An antibody Fv against an iron-only hydrogenase system regulator

The starting design is an antibody Fv that sits across two helices of an iron-only hydrogenase system regulator from Eubacteriales. No binder here has been made or tested, so every structure and outcome is a prediction.

Target: MRYIMGIQIGDQEQDEKRVKELLSRHGHIIKTRLGLHDNTSTKTTKGLILIEFIKGFDSEIAFMEAELSELPTVEVRQMTFTQ

Starting design: VH: EVQLQESGPSLVKPSQTLSLTCSVTGDALRIKYWSWIRKFPGNKLEYMGYINYDGDTYYHPSLKSRISITRDTSKNQHYLQLSSVTTEDTATYYCANFGLDYWGEGTLVTVSA VL: DIVLTQSPATLSVTPGDSVSLSCRASQSAFFFFHWYQQKSHESPRLLIKYIDELYSGIPSRFSGSGSGTDFTLSINSVETEDFGMYFCQQYSGLPPTFGGGTKLEIK

Modelled complex:
């Protein structure tokens, strides 16, 4: 099963800082990270990050999702693929 | 600021179902996972389980046959039901978010005949 | 389940002393390891996230360290408001588990 988390960060410095801190400290459970940047120069969002996690870290992933979702300008979405 | 408050009966008879409500006030829209924790006499803490915004639940394996965590998003409330209680279920019960940085005040539930 | 063993069970100190509280895990806890304080008649209060990250609003005299199975909460120059119970917690596996606690009391 492939697990993908999308993290959209709004235009708020504290939320961007916290997301970066969490991803940096928990790199050991991240298989793949892709950053998508907004080329329009607007300040509506800081960007979108897509994460594929290493298998076997379900509790840690749930904890990170919960913390990220509590950030005021951050939206978290998840996709799972059976194959 | 988010505030959590547990409510329900403080005394429950053995074999009955313990039912508690967690009421959430303040800016709680960002909190997606809600937990129940209990503290036994003697300061032992036990994580009981959670419910998330999709309605998915996790339960401690030792409680799985007796526990139910549900929610009513329209009331900003989450509920704990623990069936077939014994005196060993006497504890202070807390609701909290999954990160455990927001806790309710706790409510002591005594199971006694 | 990952068992957390805290030591000592009770630690008696004079304000101004520096102390270290130990928590040992039965399996590796990676970085998903936290410390809580609980004073009498209060709910638990988060002190340290992720082994060493000071939670917002917590005094800098608190610090966390450790890796693998051995973790330490340090309090530099204990103040009278610091007396109470201290618990470690892990999220590296389900169920999340807590240590048995260390009581910090006035000598």
């Amino acid at each position: 099963m492939r697990y993908i988390m999308g993290i959209q960060i709004g235009d708020q410095e504290q939320d961007e800082k916290r997301v970066k801190e969490l991803l940096s400290r928990h790199g050991h459970i991240i298989k793949t990270r892709l950053g998508l940047h907004d080329n329009t120069s607007t300040k509506t969002t800081k960007g979108l990050i897509l994460i594929e996690f290493i298998k076997g870290f379900d509790s840690e992933i749930a904890f990170m999702e919960a913390e990220l979702s509590e950030l005021p300008t951050v939206e978290v979405r998840q996709m799972t693929f059976t194959q | 600021e988010v505030q959590l408050q547990e409510s329900g009966p403080s005394l429950v008879k053995p074999s009955q179902t313990l039912s508690l409500t967690c009421s959430v006030t303040g800016d709680a829209l960002r909190i997606k996972y809600w937990s129940w924790i209990r503290k036994f006499p003697g300061n032992k803490l036990e994580y009981m389980g959670y419910i998330n915004y999709d309605g998915d639940t996790y339960y401690h394996p030792s409680l799985k046959s007796r526990i139910s965590i549900t929610r009513d998003t329209s009331k900003n409330q989450h509920y704990l039901q623990l069936s077939s209680v014994t005196t060993e279920d006497t504890a202070t019960y807390y609701c909290a978010n999954f990160g455990l940085d927001y806790w309710g005040e706790g409510t002591l539930v005594t199971v006694s005949a | 389940d990952i068992v957390l063993t805290q030591s000592p069970a009770t630690l008696s100190v004079t304000p101004g002393d520096s102390v270290s509280l130990s928590c040992r895990a039965s399996q590796s806890a990676f970085f998903f390891f936290h410390w809580y304080q609980q004073k009498s008649h209060e709910s638990p209060r988060l002190l340290i996230k992720y082994i060493d990250e000071l939670y917002s609003g917590i005094p800098s005299r608190f610090s966390g360290s450790g890796s693998g199975t051995d973790f330490t909460l340090s309090i530099n120059s204990v103040e009278t408001e610091d007396f109470g119970m201290y618990f470690c917690q892990q999220y590296s596996g389900l169920p999340p588990t807590f240590g048995g606690g260390t009581k910090l009391e006035i000598k």

Numbering runs sequentially along each chain. Binder residues carry VH or VL, and all others are the target's. VH follows the helix bearing Phe63, Glu65 and Glu70, while VL reaches from Ser59 across to Arg18 and Arg25. Each design is compared with the parent sequence, the best so far.

We begin with VL tyrosine 50 to aspartate and VL tyrosine 91 to phenylalanine, which come out far behind in the prediction. VL Tyr50 lies against Leu22, His26 and Phe63 and hydrogen-bonds to Glu67, while VL Tyr91 also touches Phe63. The variant cannot be placed reliably, but a charge probably suits that partly greasy patch poorly.

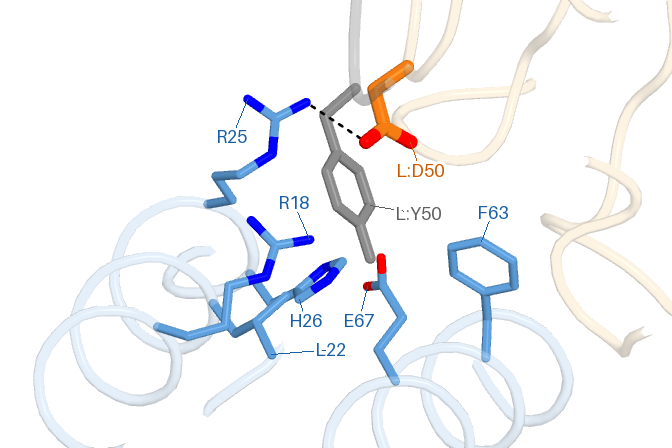
VL tyrosine 50 to aspartate near Leu22, His26 and Phe63, with the old side chain gray, the new one orange and target residues blue. Each close-up shows one of several predicted models, with close polar atoms joined by dashes; some don't hold up in repeat predictions, and the text doesn't count them.

VL lysine 49 to alanine with VL tyrosine 50 to phenylalanine also falls far behind. The swaps remove the amine and the hydroxyl that both engage Glu67. That loss may matter, though again there is no trustworthy model to inspect.

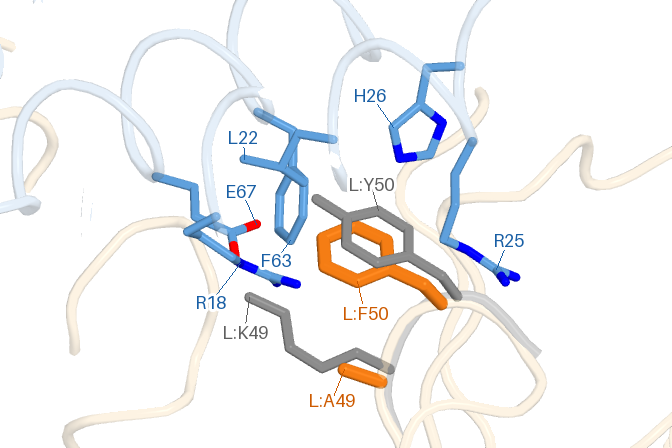
VL lysine 49 to alanine and tyrosine 50 to phenylalanine, laid onto the parent's pose near Arg18, His26 and Glu67.

VH phenylalanine 98 to valine and VL leucine 94 to aspartate come out ahead in the prediction, and both enter the parent sequence. The valine only grazes Ala62, Phe63 and Ala66, where the ring rested. The aspartate replaces simple contact with Ser59 by hydrogen bonds to its side chain and the backbone of Asp58 and Ser59, despite Asp58's like charge. The Fv shifts, bringing VH Tyr33 and VH Tyr50 onto Ala62, so less bulk may let it settle differently.

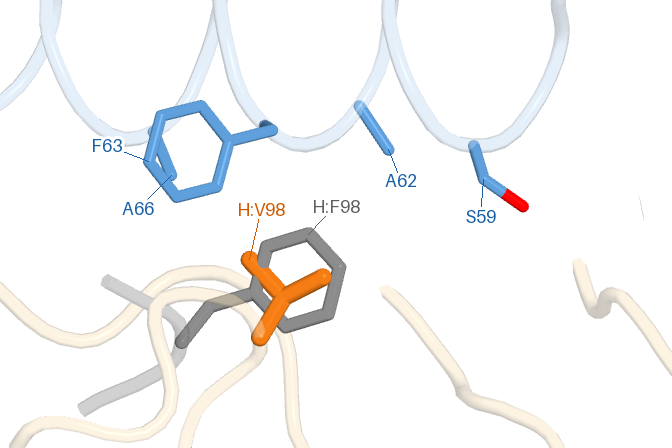
VH phenylalanine 98 to valine beside Ala62, Phe63 and Ala66.

With VH tyrosine 53 to lysine and VH glycine 99 to asparagine, the prediction stays level. The asparagine gains a hydrogen bond to Glu67, but the lysine gives up the tyrosine's bond to Glu65 and finds no lasting partner. The effects may cancel.

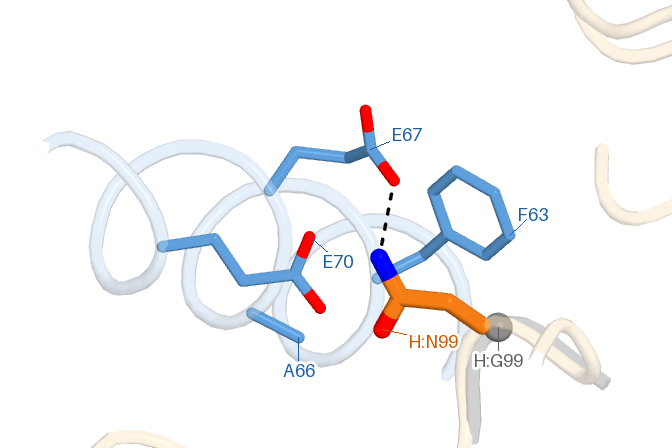
VH glycine 99 to asparagine near Phe63, Ala66 and Glu67.

VH tyrosine 53 to threonine plus VL aspartate 94 to arginine is also about even. The threonine loses Glu65, and the arginine merely brushes Gly56 and Ser59. The aspartate's hydrogen bonds thus seem dispensable, unless new VH bonds to the backbone of Ser69 and Val76 compensate.

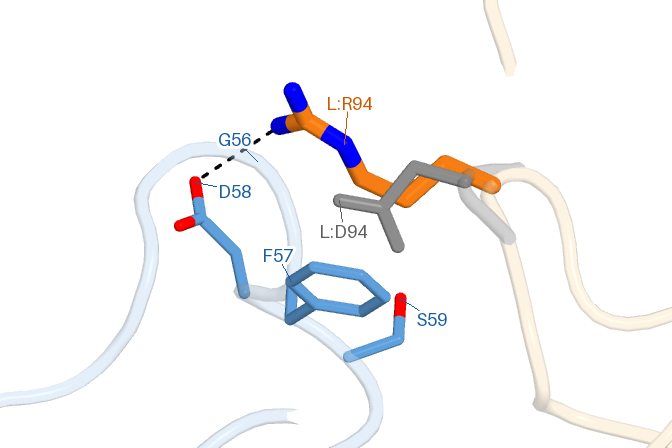
VL aspartate 94 to arginine near Gly56, Asp58 and Ser59.

VL aspartate 52 to glutamine and VL glutamate 53 to aspartate put the next design behind. The original acids pair with Arg25 and Arg18 respectively. Now the glutamine has no steady partner, and the shorter VL Asp53 takes Arg25, abandoning Arg18. VL Tyr50 also loses its packing, so the cost may go beyond charge.

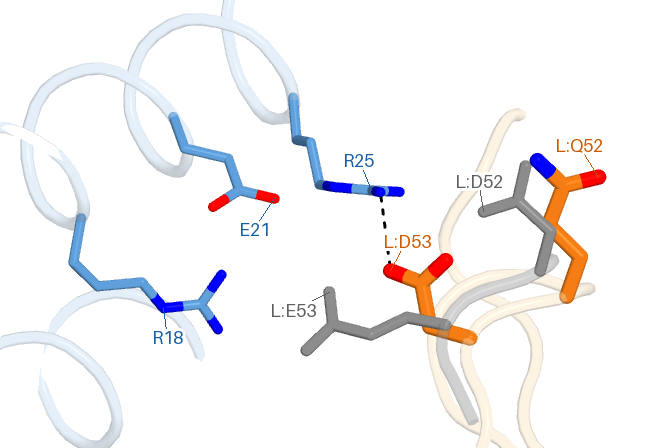
VL aspartate 52 to glutamine and glutamate 53 to aspartate near Arg18, Glu21 and Arg25.

For VH tyrosine 58 to histidine with VL phenylalanine 31 to aspartate, the prediction hardly moves. Two glancing contacts become a hydrogen bond to Asp58 and a salt bridge to Arg25. However, VH Tyr53 and VL Tyr50 lose their bonds to Glu65 and His26, perhaps offsetting the gain.

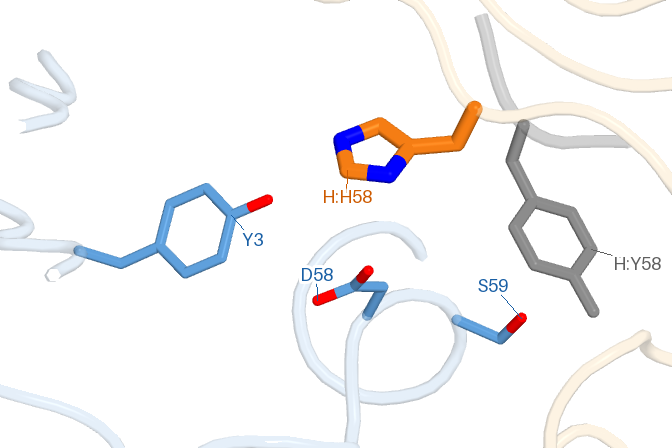
VH tyrosine 58 to histidine near Asp58 and Ser59.

VL tyrosine 50 to asparagine, together with VL tyrosine 91 to proline, comes out behind. The proline keeps contact with Phe63 and adds a backbone bond to Glu60. The asparagine bonds to Arg25 and Glu67, but leaves Leu22, His26 and Phe63 without the ring's cover. Polar bonds seem a poor substitute for that packing.

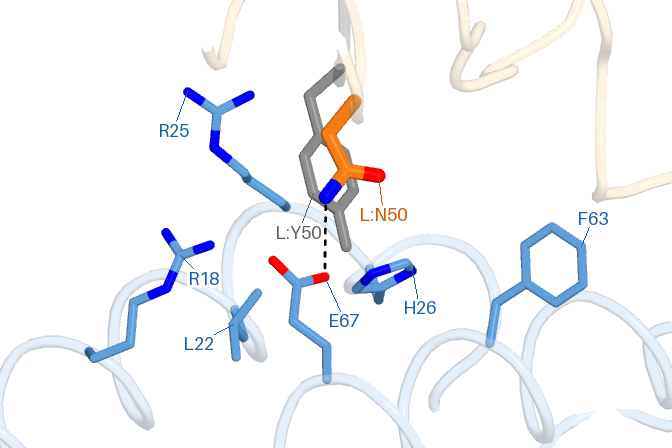
VL tyrosine 50 to asparagine among Leu22, Arg25, His26 and Glu67.

VH asparagine 97 to arginine and VL serine 92 to histidine move ahead in the prediction, and we keep both. The asparagine has no steady contact in this parent, whereas the long, positive arginine forms a salt bridge with Glu70. The histidine fills space the serine scarcely reaches, resting on His28 and Phe57 and hydrogen-bonding to His28 and Glu60. Either swap could be responsible.

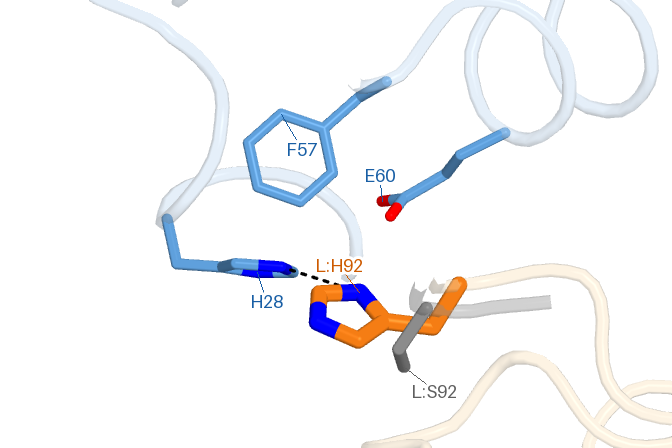
VL serine 92 to histidine beside His28, Phe57 and Glu60.

Changing VL tyrosine 50 to histidine and VL glutamine 89 to tyrosine leaves the design behind its parent. The new tyrosine touches Phe63, as the glutamine does. The smaller, more polar histidine holds Arg25 but loses Leu22, His26 and Glu67, again suggesting that this spot needs a larger ring.

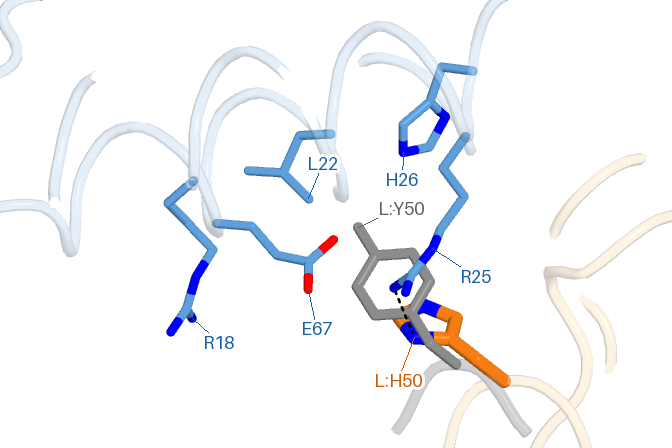
VL tyrosine 50 to histidine near Leu22, Arg25 and His26.

VL phenylalanine 32 to alanine with VL proline 96 to isoleucine comes out ahead, giving a new parent sequence. The alanine retains Glu60 but releases Arg25, His26 and His28. VL Tyr50 and VL Tyr91 now settle against His26, and VL Asp52 pairs with Arg25, so the old ring may have crowded its neighbours. Meanwhile the isoleucine keeps the proline's contact with Ser59 and extends its hydrophobic surface to Phe63.

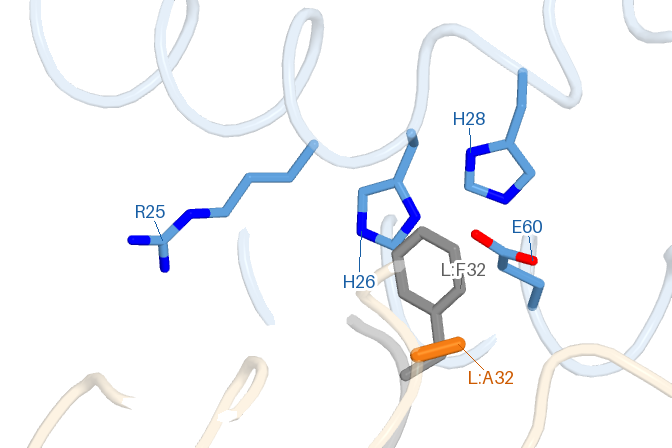
VL phenylalanine 32 to alanine near Arg25, His26, His28 and Glu60.

VH alanine 28 to serine and VH isoleucine 31 to serine make no real difference to the prediction. Neither position holds the target steadily before or after, which probably explains the tolerance.

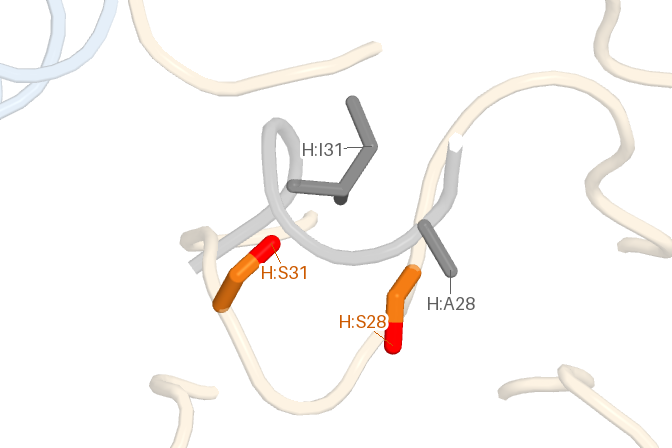
VH alanine 28 to serine and isoleucine 31 to serine, with no target residue close enough to draw.

VH tyrosine 53 to lysine and VH glycine 99 to asparagine, applied to this newer parent, finish level with it. The lysine loses only faint contacts. The asparagine bonds to Glu67 and presses on Phe63 and Ala66, but VH Leu100 comes off Phe63, so one contact may simply replace another.

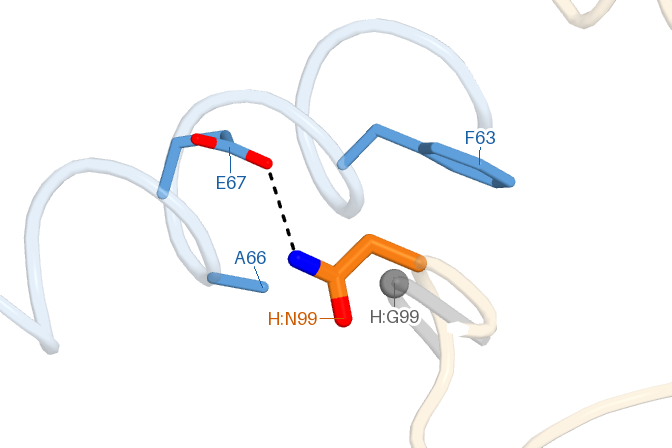
VH glycine 99 to asparagine beside Phe63, Ala66 and Glu67.

VL phenylalanine 31 to aspartate with VL tyrosine 91 to asparagine is neither ahead nor behind. The aspartate stays against Arg25 and adds a salt bridge. The asparagine loses His26 but preserves the Phe63 contact and the backbone bond to Glu60, neither of which seems to require a ring.

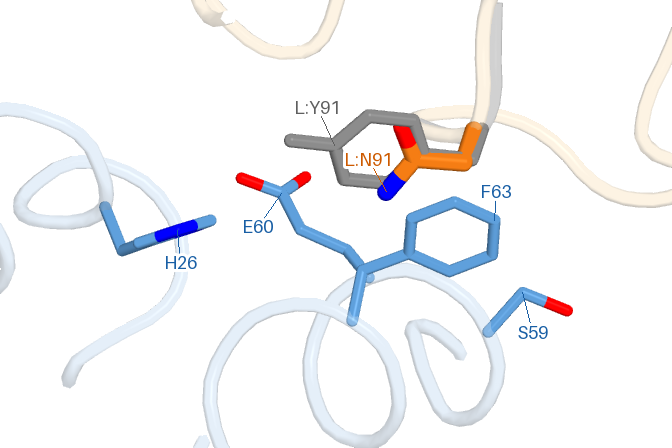
VL tyrosine 91 to asparagine near His26, Glu60 and Phe63.

VL tyrosine 50 to phenylalanine and VL tyrosine 91 to glutamate come out even as well. The phenylalanine loses the hydrogen bond to His26 yet still covers Leu22, His26 and Glu67, and the glutamate keeps Phe63 and the Glu60 backbone bond. The hydroxyl looks optional here. The earlier setback with this phenylalanine may therefore reflect losing VL Lys49, although the parents differ.

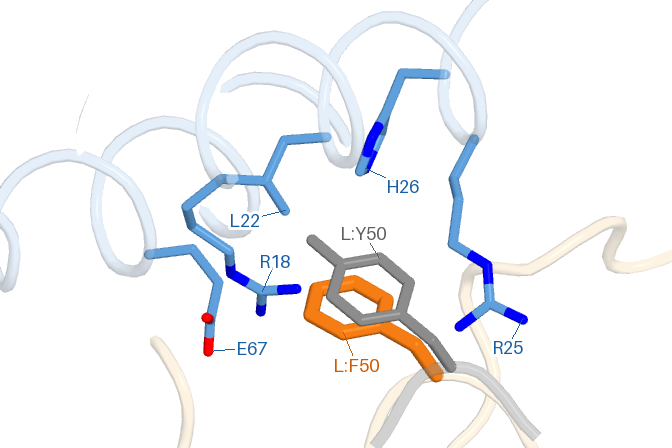
VL tyrosine 50 to phenylalanine among Leu22, Arg25, His26 and Glu67.

The best design overall carries VH Arg97 and Val98 with VL Ala32, His92, Asp94 and Ile96. It comes out far ahead of the start in the prediction, with a confidently modelled interface.

Its sequence: VH: EVQLQESGPSLVKPSQTLSLTCSVTGDALRIKYWSWIRKFPGNKLEYMGYINYDGDTYYHPSLKSRISITRDTSKNQHYLQLSSVTTEDTATYYCARVGLDYWGEGTLVTVSA VL: DIVLTQSPATLSVTPGDSVSLSCRASQSAFFAFHWYQQKSHESPRLLIKYIDELYSGIPSRFSGSGSGTDFTLSINSVETEDFGMYFCQQYHGDPITFGGGTKLEIK

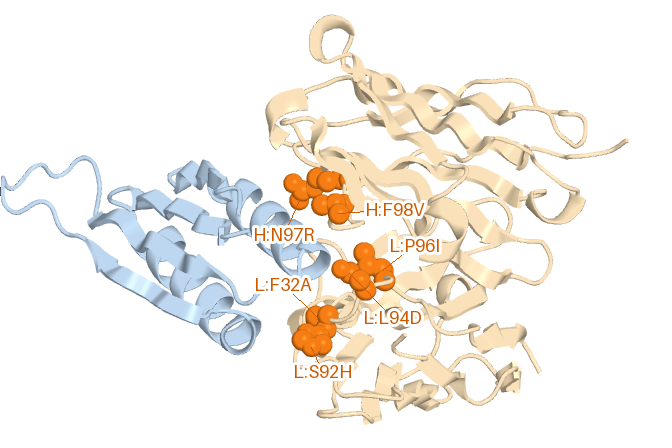
The whole final complex, with the target pale blue, the binder pale orange and side chains that differ from the start as orange spheres.

So what does this target want? Since the swaps come in pairs, individual preferences remain inferences. The predictions favor modest hydrophobic side chains around Phe63, at VH 98 and VL 96, and a small one at VL 32. They favor a tyrosine or phenylalanine ring at VL 50, over Leu22 and His26, and a histidine at VL 92, reaching Phe57 and Glu60. Charges should be complementary, with VH Arg97 at Glu70, VL Lys49 at Glu67, and acids at VL 52 and 53 facing Arg25 and Arg18.

VH 28, 31 and 53 and VL 31, 91 and 94 appear more forgiving. The predictions argue against smaller polar residues at VL 50, disturbing the charged residues around it, and restoring bulky rings at VH 98 or VL 32.